The target is the iron-sulfur cluster assembly protein CyaY, from unclassified Gammaproteobacteria: MIGSKDLSTNSDERWYNSHVDTLLMLIEDRFDDLEEDIDVDGANGQLTLTFSDRSQMVISRQPVQQEIWVAAKSGGFHLKWHTDHWSCAVTGERFSALLNRILGEQAGLKFDVFNPEDGL

The starting design is a 93-residue minibinder: SKALFKLYKSIMKAGLPMAKAKLEEYEKQKGGKKDKDFEKKFDGLEKDFDEIVEKMENAPDDEDDEEHIRVLVMAFMFAAINLILELEKKMNQ

Predicted complex (target, then binder):
């Protein structure tokens, strides 16, 4: 048996930064295309979304751990890369599913904004 | 909610000096030269700390404000942890 080596644990810092920067740009651009009043601001390695009820979601780079961390009203979530997608081990959700759930909870959206084909 | 906000303040007050101490340690290791990018990240933490404290002090006493403050406190701690870890990694290279 090949040991517990996972390709996501071998990703170099350059891959992580380029990949996650691209994903955060995609996320920001997708919100810019929505009619909903969602404010998006990037600072301190974080993407902060503010919804119409003034609640927030914050997506944070964690490059040393090669993770993406999400703070939302429902809690804090840690995403790890697994072969071809980001997922949260604690909830079992893909990143796209986690984002859609939070949007439903905090923005009232009745549709999926993100899908697996986005690379999430 | 006053007791909860006091707890949040205590947690953030621990995080901010730790990040500053680590930044100063890193810059001393580099001959005292200030690192523009890390200094900007720390300044952002300081600004976020002040804003979150202000929101706590001005918040109506209701459940929705407590949840919003909790998200901001989590984001602050995420950023503080990230800064400390990045500094440690650079110091060990």
């Amino acid at each position: 048996m090949i040991g517990s080596k996972d390709l996501s644990t071998n990703s170099d810092e350059r891959w992580y930064n380029s990949h996650v920067d691209t994903l955060l740009m995609l996320i920001e651009d997708r919100f810019d295309d929505l009619e909903e009043d969602i404010d998006v601001d990037g600072a301190n390695g974080q993407l902060t979304l503010t919804f119409s009820d003034r609640s927030q979601m914050v997506i944070s780079r964690q490059p040393v751990q090669q993770e993406i961390w999400v703070a939302a009203k429902s809690g804090g979530f840690h995403l790890k890369w697994h072969t071809d997608h980001w997922s949260c081990a604690v909830t079992g959700e893909r990143f796209s599913a986690l984002l859609n759930r939070i949007l439903g909870e905090q923005a009232g959206l009745k549709f999926d904004v993100f899908n697996p084909e986005d690379g999430l | 909610s006053k007791a909860l906000f006091k707890l949040y303040k205590s947690i953030m007050k621990a995080g901010l000096p730790m990040a500053k101490a680590k930044l100063e340690e890193y810059e001393k290791q580099k001959g005292g030269k200030k690192d523009k990018d890390f200094e900007k990240k720390f300044d952002g933490l300081e600004k976020d700390f002040d804003e979150i404290v202000e929101k706590m002090e001005n918040a109506p006493d209701d459940e929705d404000d407590e949840e919003h403050i909790r998200v901001l406190v989590m984001a602050f701690m995420f950023a503080a942890i990230n800064l400390i870890l990045e500094l440690e990694k650079k110091m060990n290279q």

The site is a stretch of CyaY's β-sheet and its adjoining loops, crossed by the binder's third helix. In the middle, binder Val71, Met74, Ala75, Phe78 and Ile81 cover a largely nonpolar patch around target Val58, Trp69 and Ala71. On either side, binder Glu67 and Lys89 form salt bridges with target Lys73 and Glu13, respectively. All structures and effects on binding here are a prediction model's estimates, presumably sensible but never measured.

Each variant carries substitutions in the parent sequence, meaning the best binder so far.

## Variant 1

L72F with E86K gives a large predicted loss. Binder Leu72 only grazes target Gln56, and Glu86 target Pro63 and Val64. The variant cannot be placed reliably, and such light contacts do not explain why.

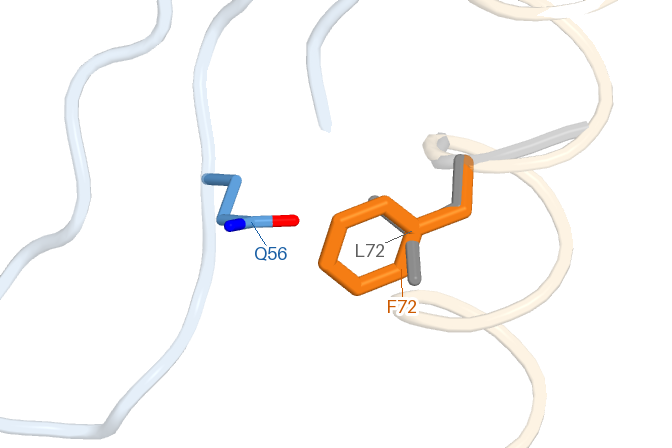
L72F near target Gln56, overlaid on the parent's pose, with the old side chain gray, the new one orange and target residues blue. These views use one predicted model apiece and draw its polar contacts as dashes; the text counts only contacts that most of the models share.

## Variant 2

With R70K and A75L, predicted affinity decreases sharply. Binder Arg70 hydrogen-bonds to the backbone of target Lys73, while Ala75 sits against target Val58 and bonds to Gln46 through its own backbone. Leucine may overfill that close approach, though the new pose is uncertain.

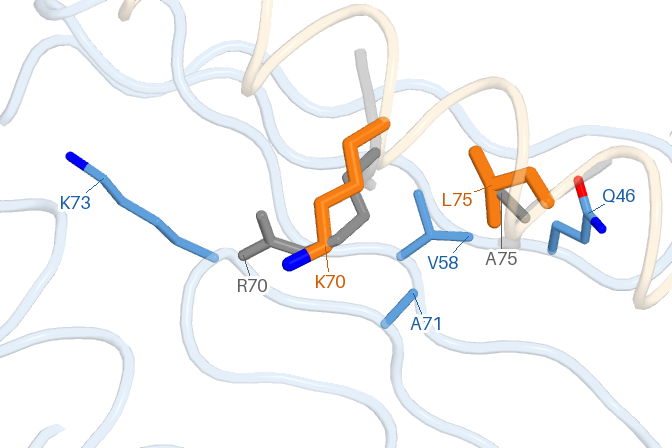
A75L and R70K with target Gln46, Val58, Ala71 and Lys73.

## Variant 3

V71A, A75K and F78A together score far below the parent sequence, with no dependable pose. The alanines presumably give up packing around target Ala71 and Trp69, while lysine brings a charge toward nonpolar target Val58. Any of these could be costly.

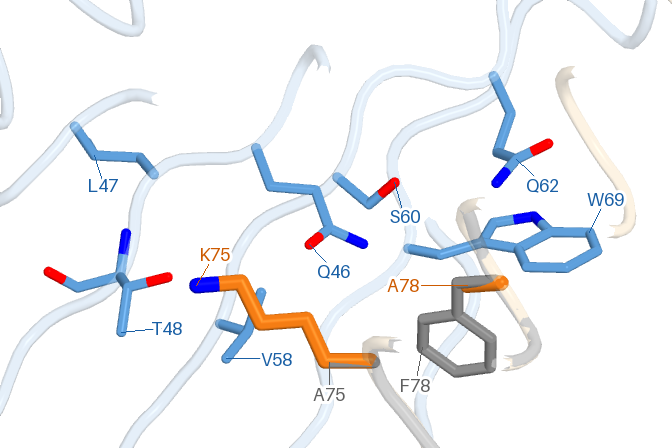
F78A and A75K overlaid on the parent's pose, near target Gln46, Val58, Ser60 and Trp69.

## Variant 4

L72F plus A79I is expected to reduce affinity greatly. Binder Leu72 and Ala79 just reach target Gln56 and Gln46, respectively. Added bulk might hold the helix off the sheet, but no trustworthy pose shows this.

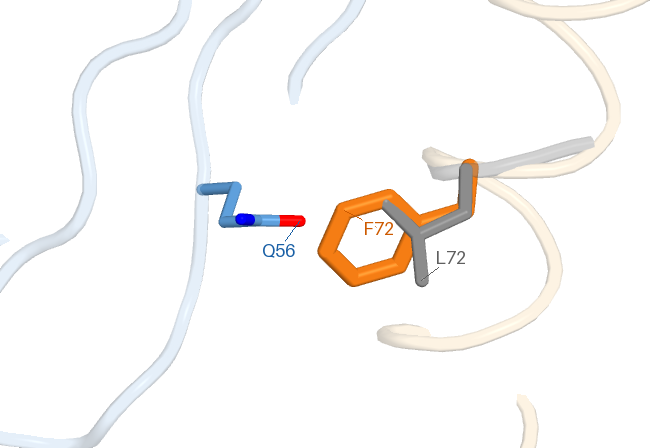
L72F beside target Gln56, overlaid on the parent's pose.

## Variant 5

N82S brings a large predicted gain and is carried forward. Like asparagine, serine only skims target Arg61, Gln62 and Pro63, but elsewhere binder His68 now rests on target Gln56. The smaller side chain may let the helix settle better, although the local contacts offer little explanation.

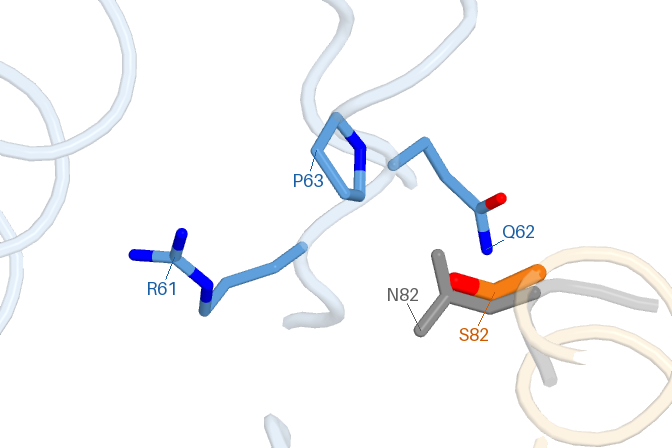
N82S beside target Arg61, Gln62 and Pro63.

## Variant 6

H68E with V71F scores far below the new parent sequence, and its placement is unresolved. Binder Val71 fits among target Gln56, Ala71 and Ala72, where a phenyl ring is probably too large. Glutamate may also forfeit the histidine's packing against target Gln56.

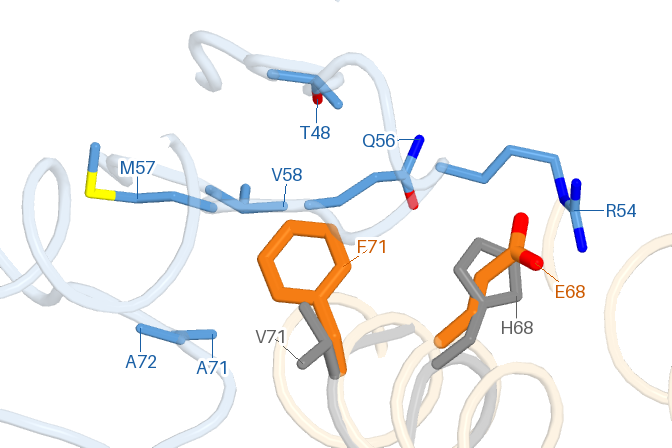
V71F and H68E overlaid on the parent's pose, near target Arg54, Gln56, Ala71 and Ala72.

## Variant 7

Combining M74P and A79G causes a large predicted loss, without a reliable pose. Binder Met74 covers target Ala71 and Gly75, which proline could hardly do. Both proline and glycine also tend to destabilize helices, so the binding helix itself may suffer.

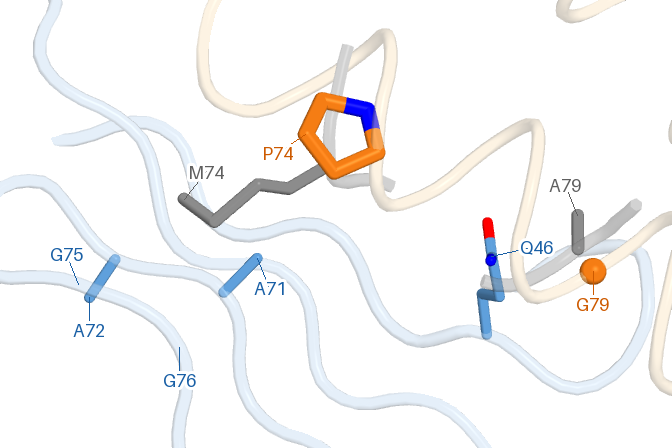
M74P and A79G with target Gln46, Ala71 and Gly75.

## Variant 8

L72F and E86K, now alongside Ser82, are again expected to reduce affinity greatly. Binder Phe72 leans on target Gln56, while His68 shifts from there to target Arg54 and Ser55. In this parent, Glu86 lies against target Pro63 and Val64, whereas lysine only brushes Val64. Either rearrangement could be responsible.

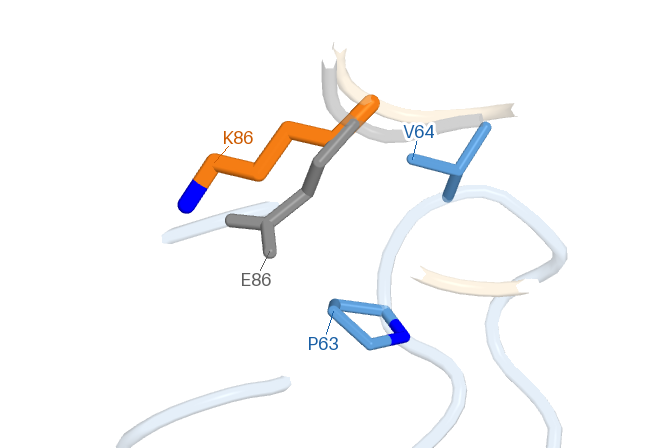
E86K beside target Pro63 and Val64.

## Variant 9

With A79L alone, predicted affinity decreases steeply. Leucine reaches target Asn44 and Gln46, but binder Lys89 loses its contact with target Val64. Extra packing at one position may therefore come at a cost farther along the helix.

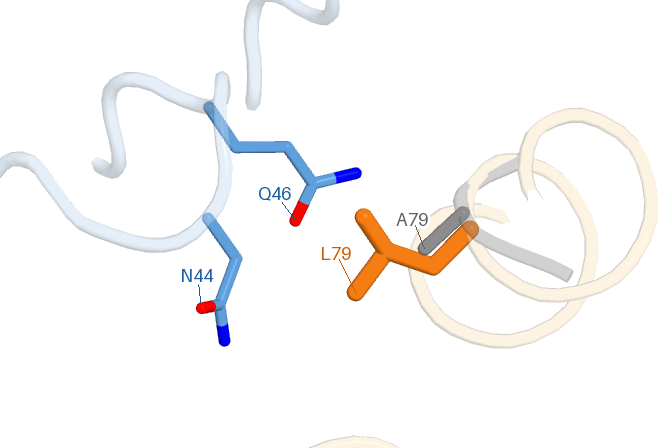
A79L with target Asn44 and Gln46.

## Variant 10

K9A, E67D and R70K together score above the parent sequence, and all are kept. Binder position 9 has no consistent target contact. Asp67 still touches target Lys73 but lacks the salt bridge, Lys70 preserves the hydrogen bond to that residue's backbone, and binder Lys89 leaves target Val64. These contacts do not account for the gain.

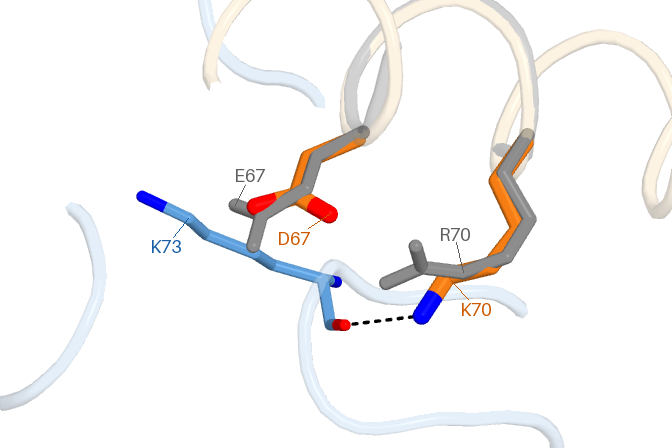
E67D and R70K around target Lys73.

## Variant 11

F78Q with L85Y produces a large predicted loss and no convincing pose. Binder Phe78 spans target Ser60, Trp69, Val70 and Ala71, a surface that polar glutamine probably covers poorly. Replacing Leu85, which rests on target Val64, may contribute too.

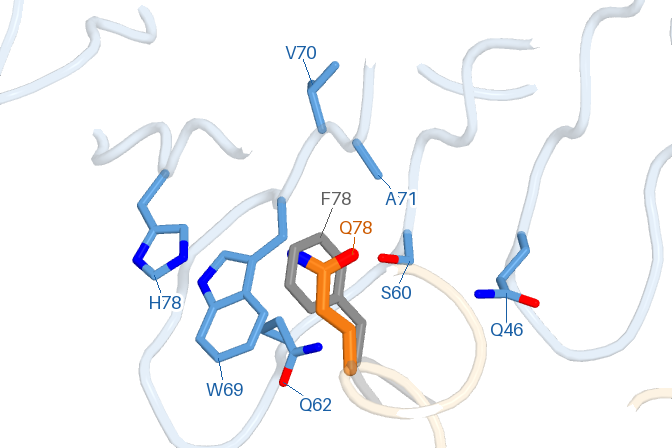
F78Q among target Ser60, Gln62, Trp69, Val70 and Ala71.

## Variant 12

For K41H, V71L and L85F, predicted affinity decreases greatly. Binder position 41 makes no lasting contact, and Phe85 reaches target Gln65 as well as Val64. Leu71 keeps valine's partners, but binder Lys70 loses its hydrogen bond to target Lys73, a possible cause.

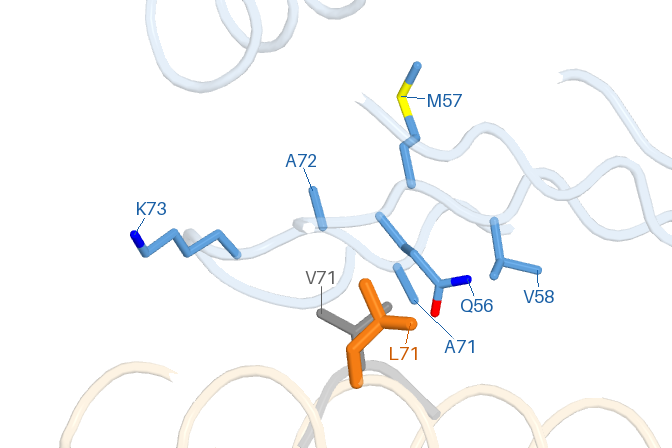
V71L with target Gln56, Ala71, Ala72 and Lys73.

## Variant 13

D64P plus L72F scores far below the parent sequence. Proline gives up a glancing contact with target Lys73, while phenylalanine settles against target Gln56. That explains little, though L72F has now accompanied large losses with several different partners.

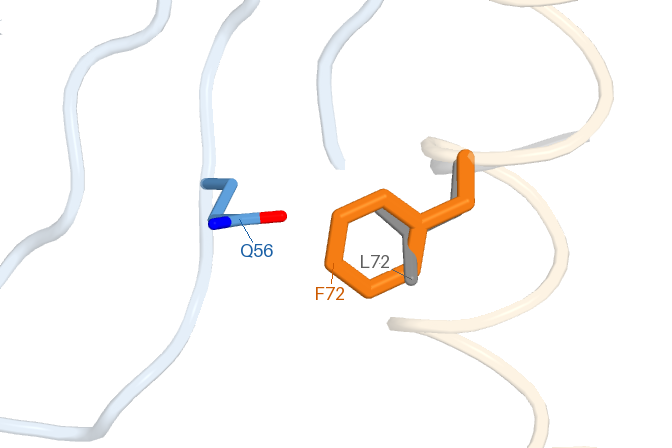
L72F next to target Gln56.

## Variant 14

V71L by itself is expected to reduce affinity greatly. Leucine still meets target Gln56, Ala71 and Ala72, yet the bond from binder Lys70 to the target Lys73 backbone disappears again. This isolates one substitution from variant 12 and suggests that even one extra carbon pushes the helix away.

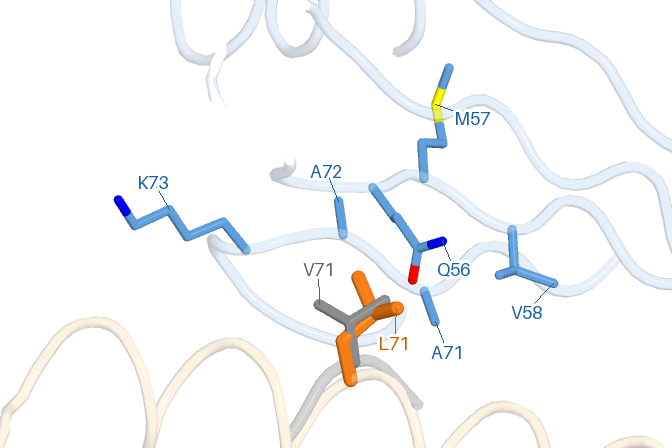
V71L among target Gln56, Val58, Ala71, Ala72 and Lys73.

## Variant 15

With A79L and E86Q, predicted affinity increases, and both join the parent sequence. Binder Leu79 lies against target Asn44 and Gln46, Gln86 retains the packing on target Pro63 and Val64, and Lys89 regains target Val64. Since A79L alone scored poorly, its effect seems to depend on context. Neutral glutamine may suit that nonpolar loop better, but the substitutions from variant 10 could also matter.

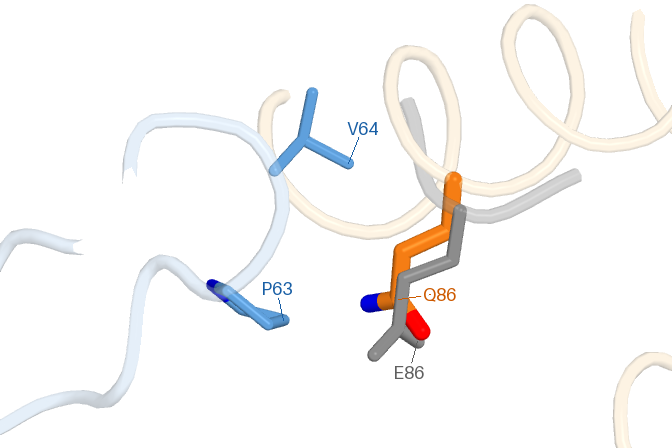
E86Q beside target Pro63 and Val64.

## Variant 16

G44N and K89V leave predicted affinity essentially unchanged, so neither is kept. The binder's new Asn44, in its second helix, touches and hydrogen-bonds to the target's Asn44. Val89 maintains contact with target Val64, and binder Asp67 gains a salt bridge to target Lys73. Exposed polar contacts compete with water, which may limit their value.

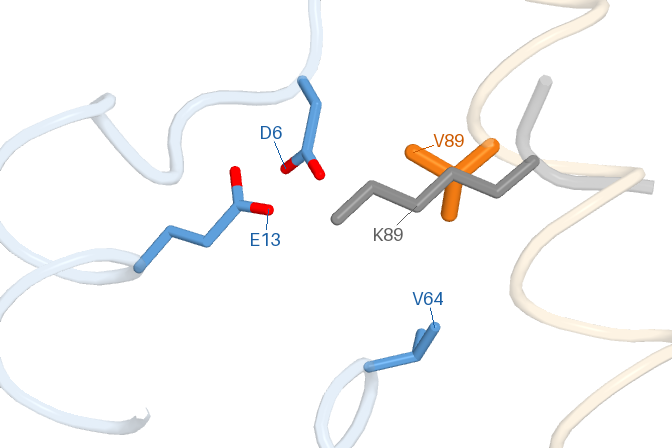
K89V with target Asp6, Glu13 and Val64.

## Variant 17

D67Y, V71A and L72V give a large predicted loss, and the binding mode becomes uncertain. Alanine probably underfills the space beside target Ala71 and Ala72. Tyrosine also removes a negative charge near target Lys73, and valine favors helices less than leucine does, so the blame cannot be assigned.

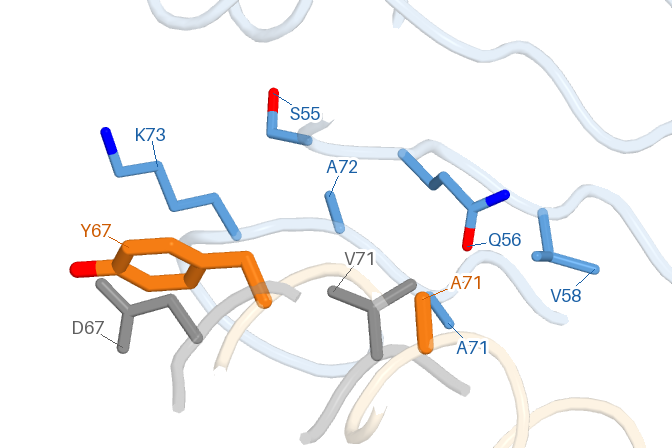
V71A and D67Y with target Gln56, Ala71, Ala72 and Lys73.

## Variant 18

G44Q, H68W and F78W score far below the parent sequence, with no clear placement. Binder Gly44 and His68 make only marginal contacts here, whereas Phe78 is closely packed beside target Trp69. Tryptophan may not fit there, though its effect is not isolated.

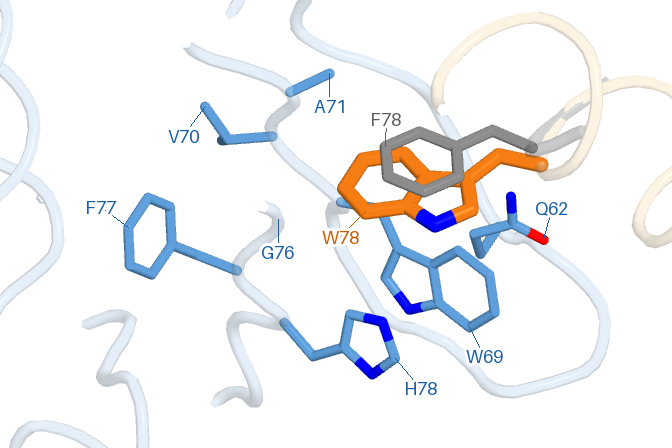
F78W overlaid on the parent's pose, near target Gln62, Trp69, Val70 and Ala71.

## The resulting design

The best design is variant 15, which carries K9A, E67D, R70K, A79L, N82S and E86Q. It scores far above the start, and its interface is predicted with confidence.

Its sequence is: SKALFKLYASIMKAGLPMAKAKLEEYEKQKGGKKDKDFEKKFDGLEKDFDEIVEKMENAPDDEDDEDHIKVLVMAFMFLAISLILQLEKKMNQ

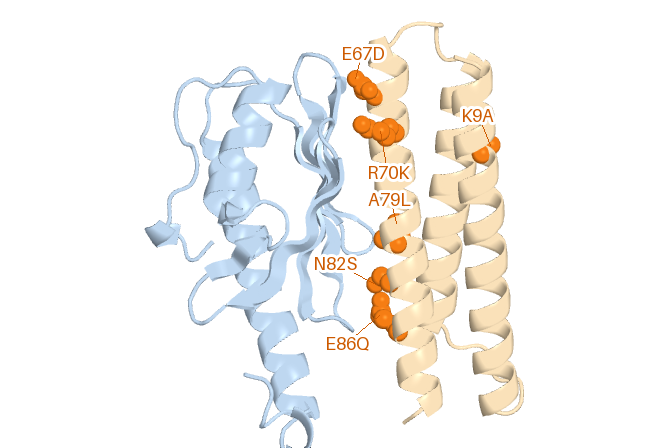
The final complex, with the target pale blue, the binder pale orange and side chains that differ from the start as orange spheres.

## What CyaY wants from a binder

The predictions favor an intact helix with a closely fitted nonpolar face. Binder Val71, Met74, Ala75, Phe78 and Ile81 carry the interface over target Val58, Trp69 and Ala71, and Leu85 extends it to target Val64. The preference for valine over leucine at binder position 71 is directly supported. A small residue at 75 and phenylalanine at 78 also appear favored, though that evidence comes from combined substitutions.

Around this core, the clearest predicted gain comes from a small, polar serine at binder position 82. The best design also places an acidic residue at 67 beside target Lys73, a hydrogen-bond donor at 70 facing that residue's backbone, and glutamine at 86 against target Pro63 and Val64. Leucine at 79 scores well only in that combination.

The predictions disfavor variants that resize the core residues or make them polar, put proline or glycine within the binding helix, or carry phenylalanine at 72. Added contacts alone do not raise predicted affinity, and preserving the fit of the whole helix seems to matter more.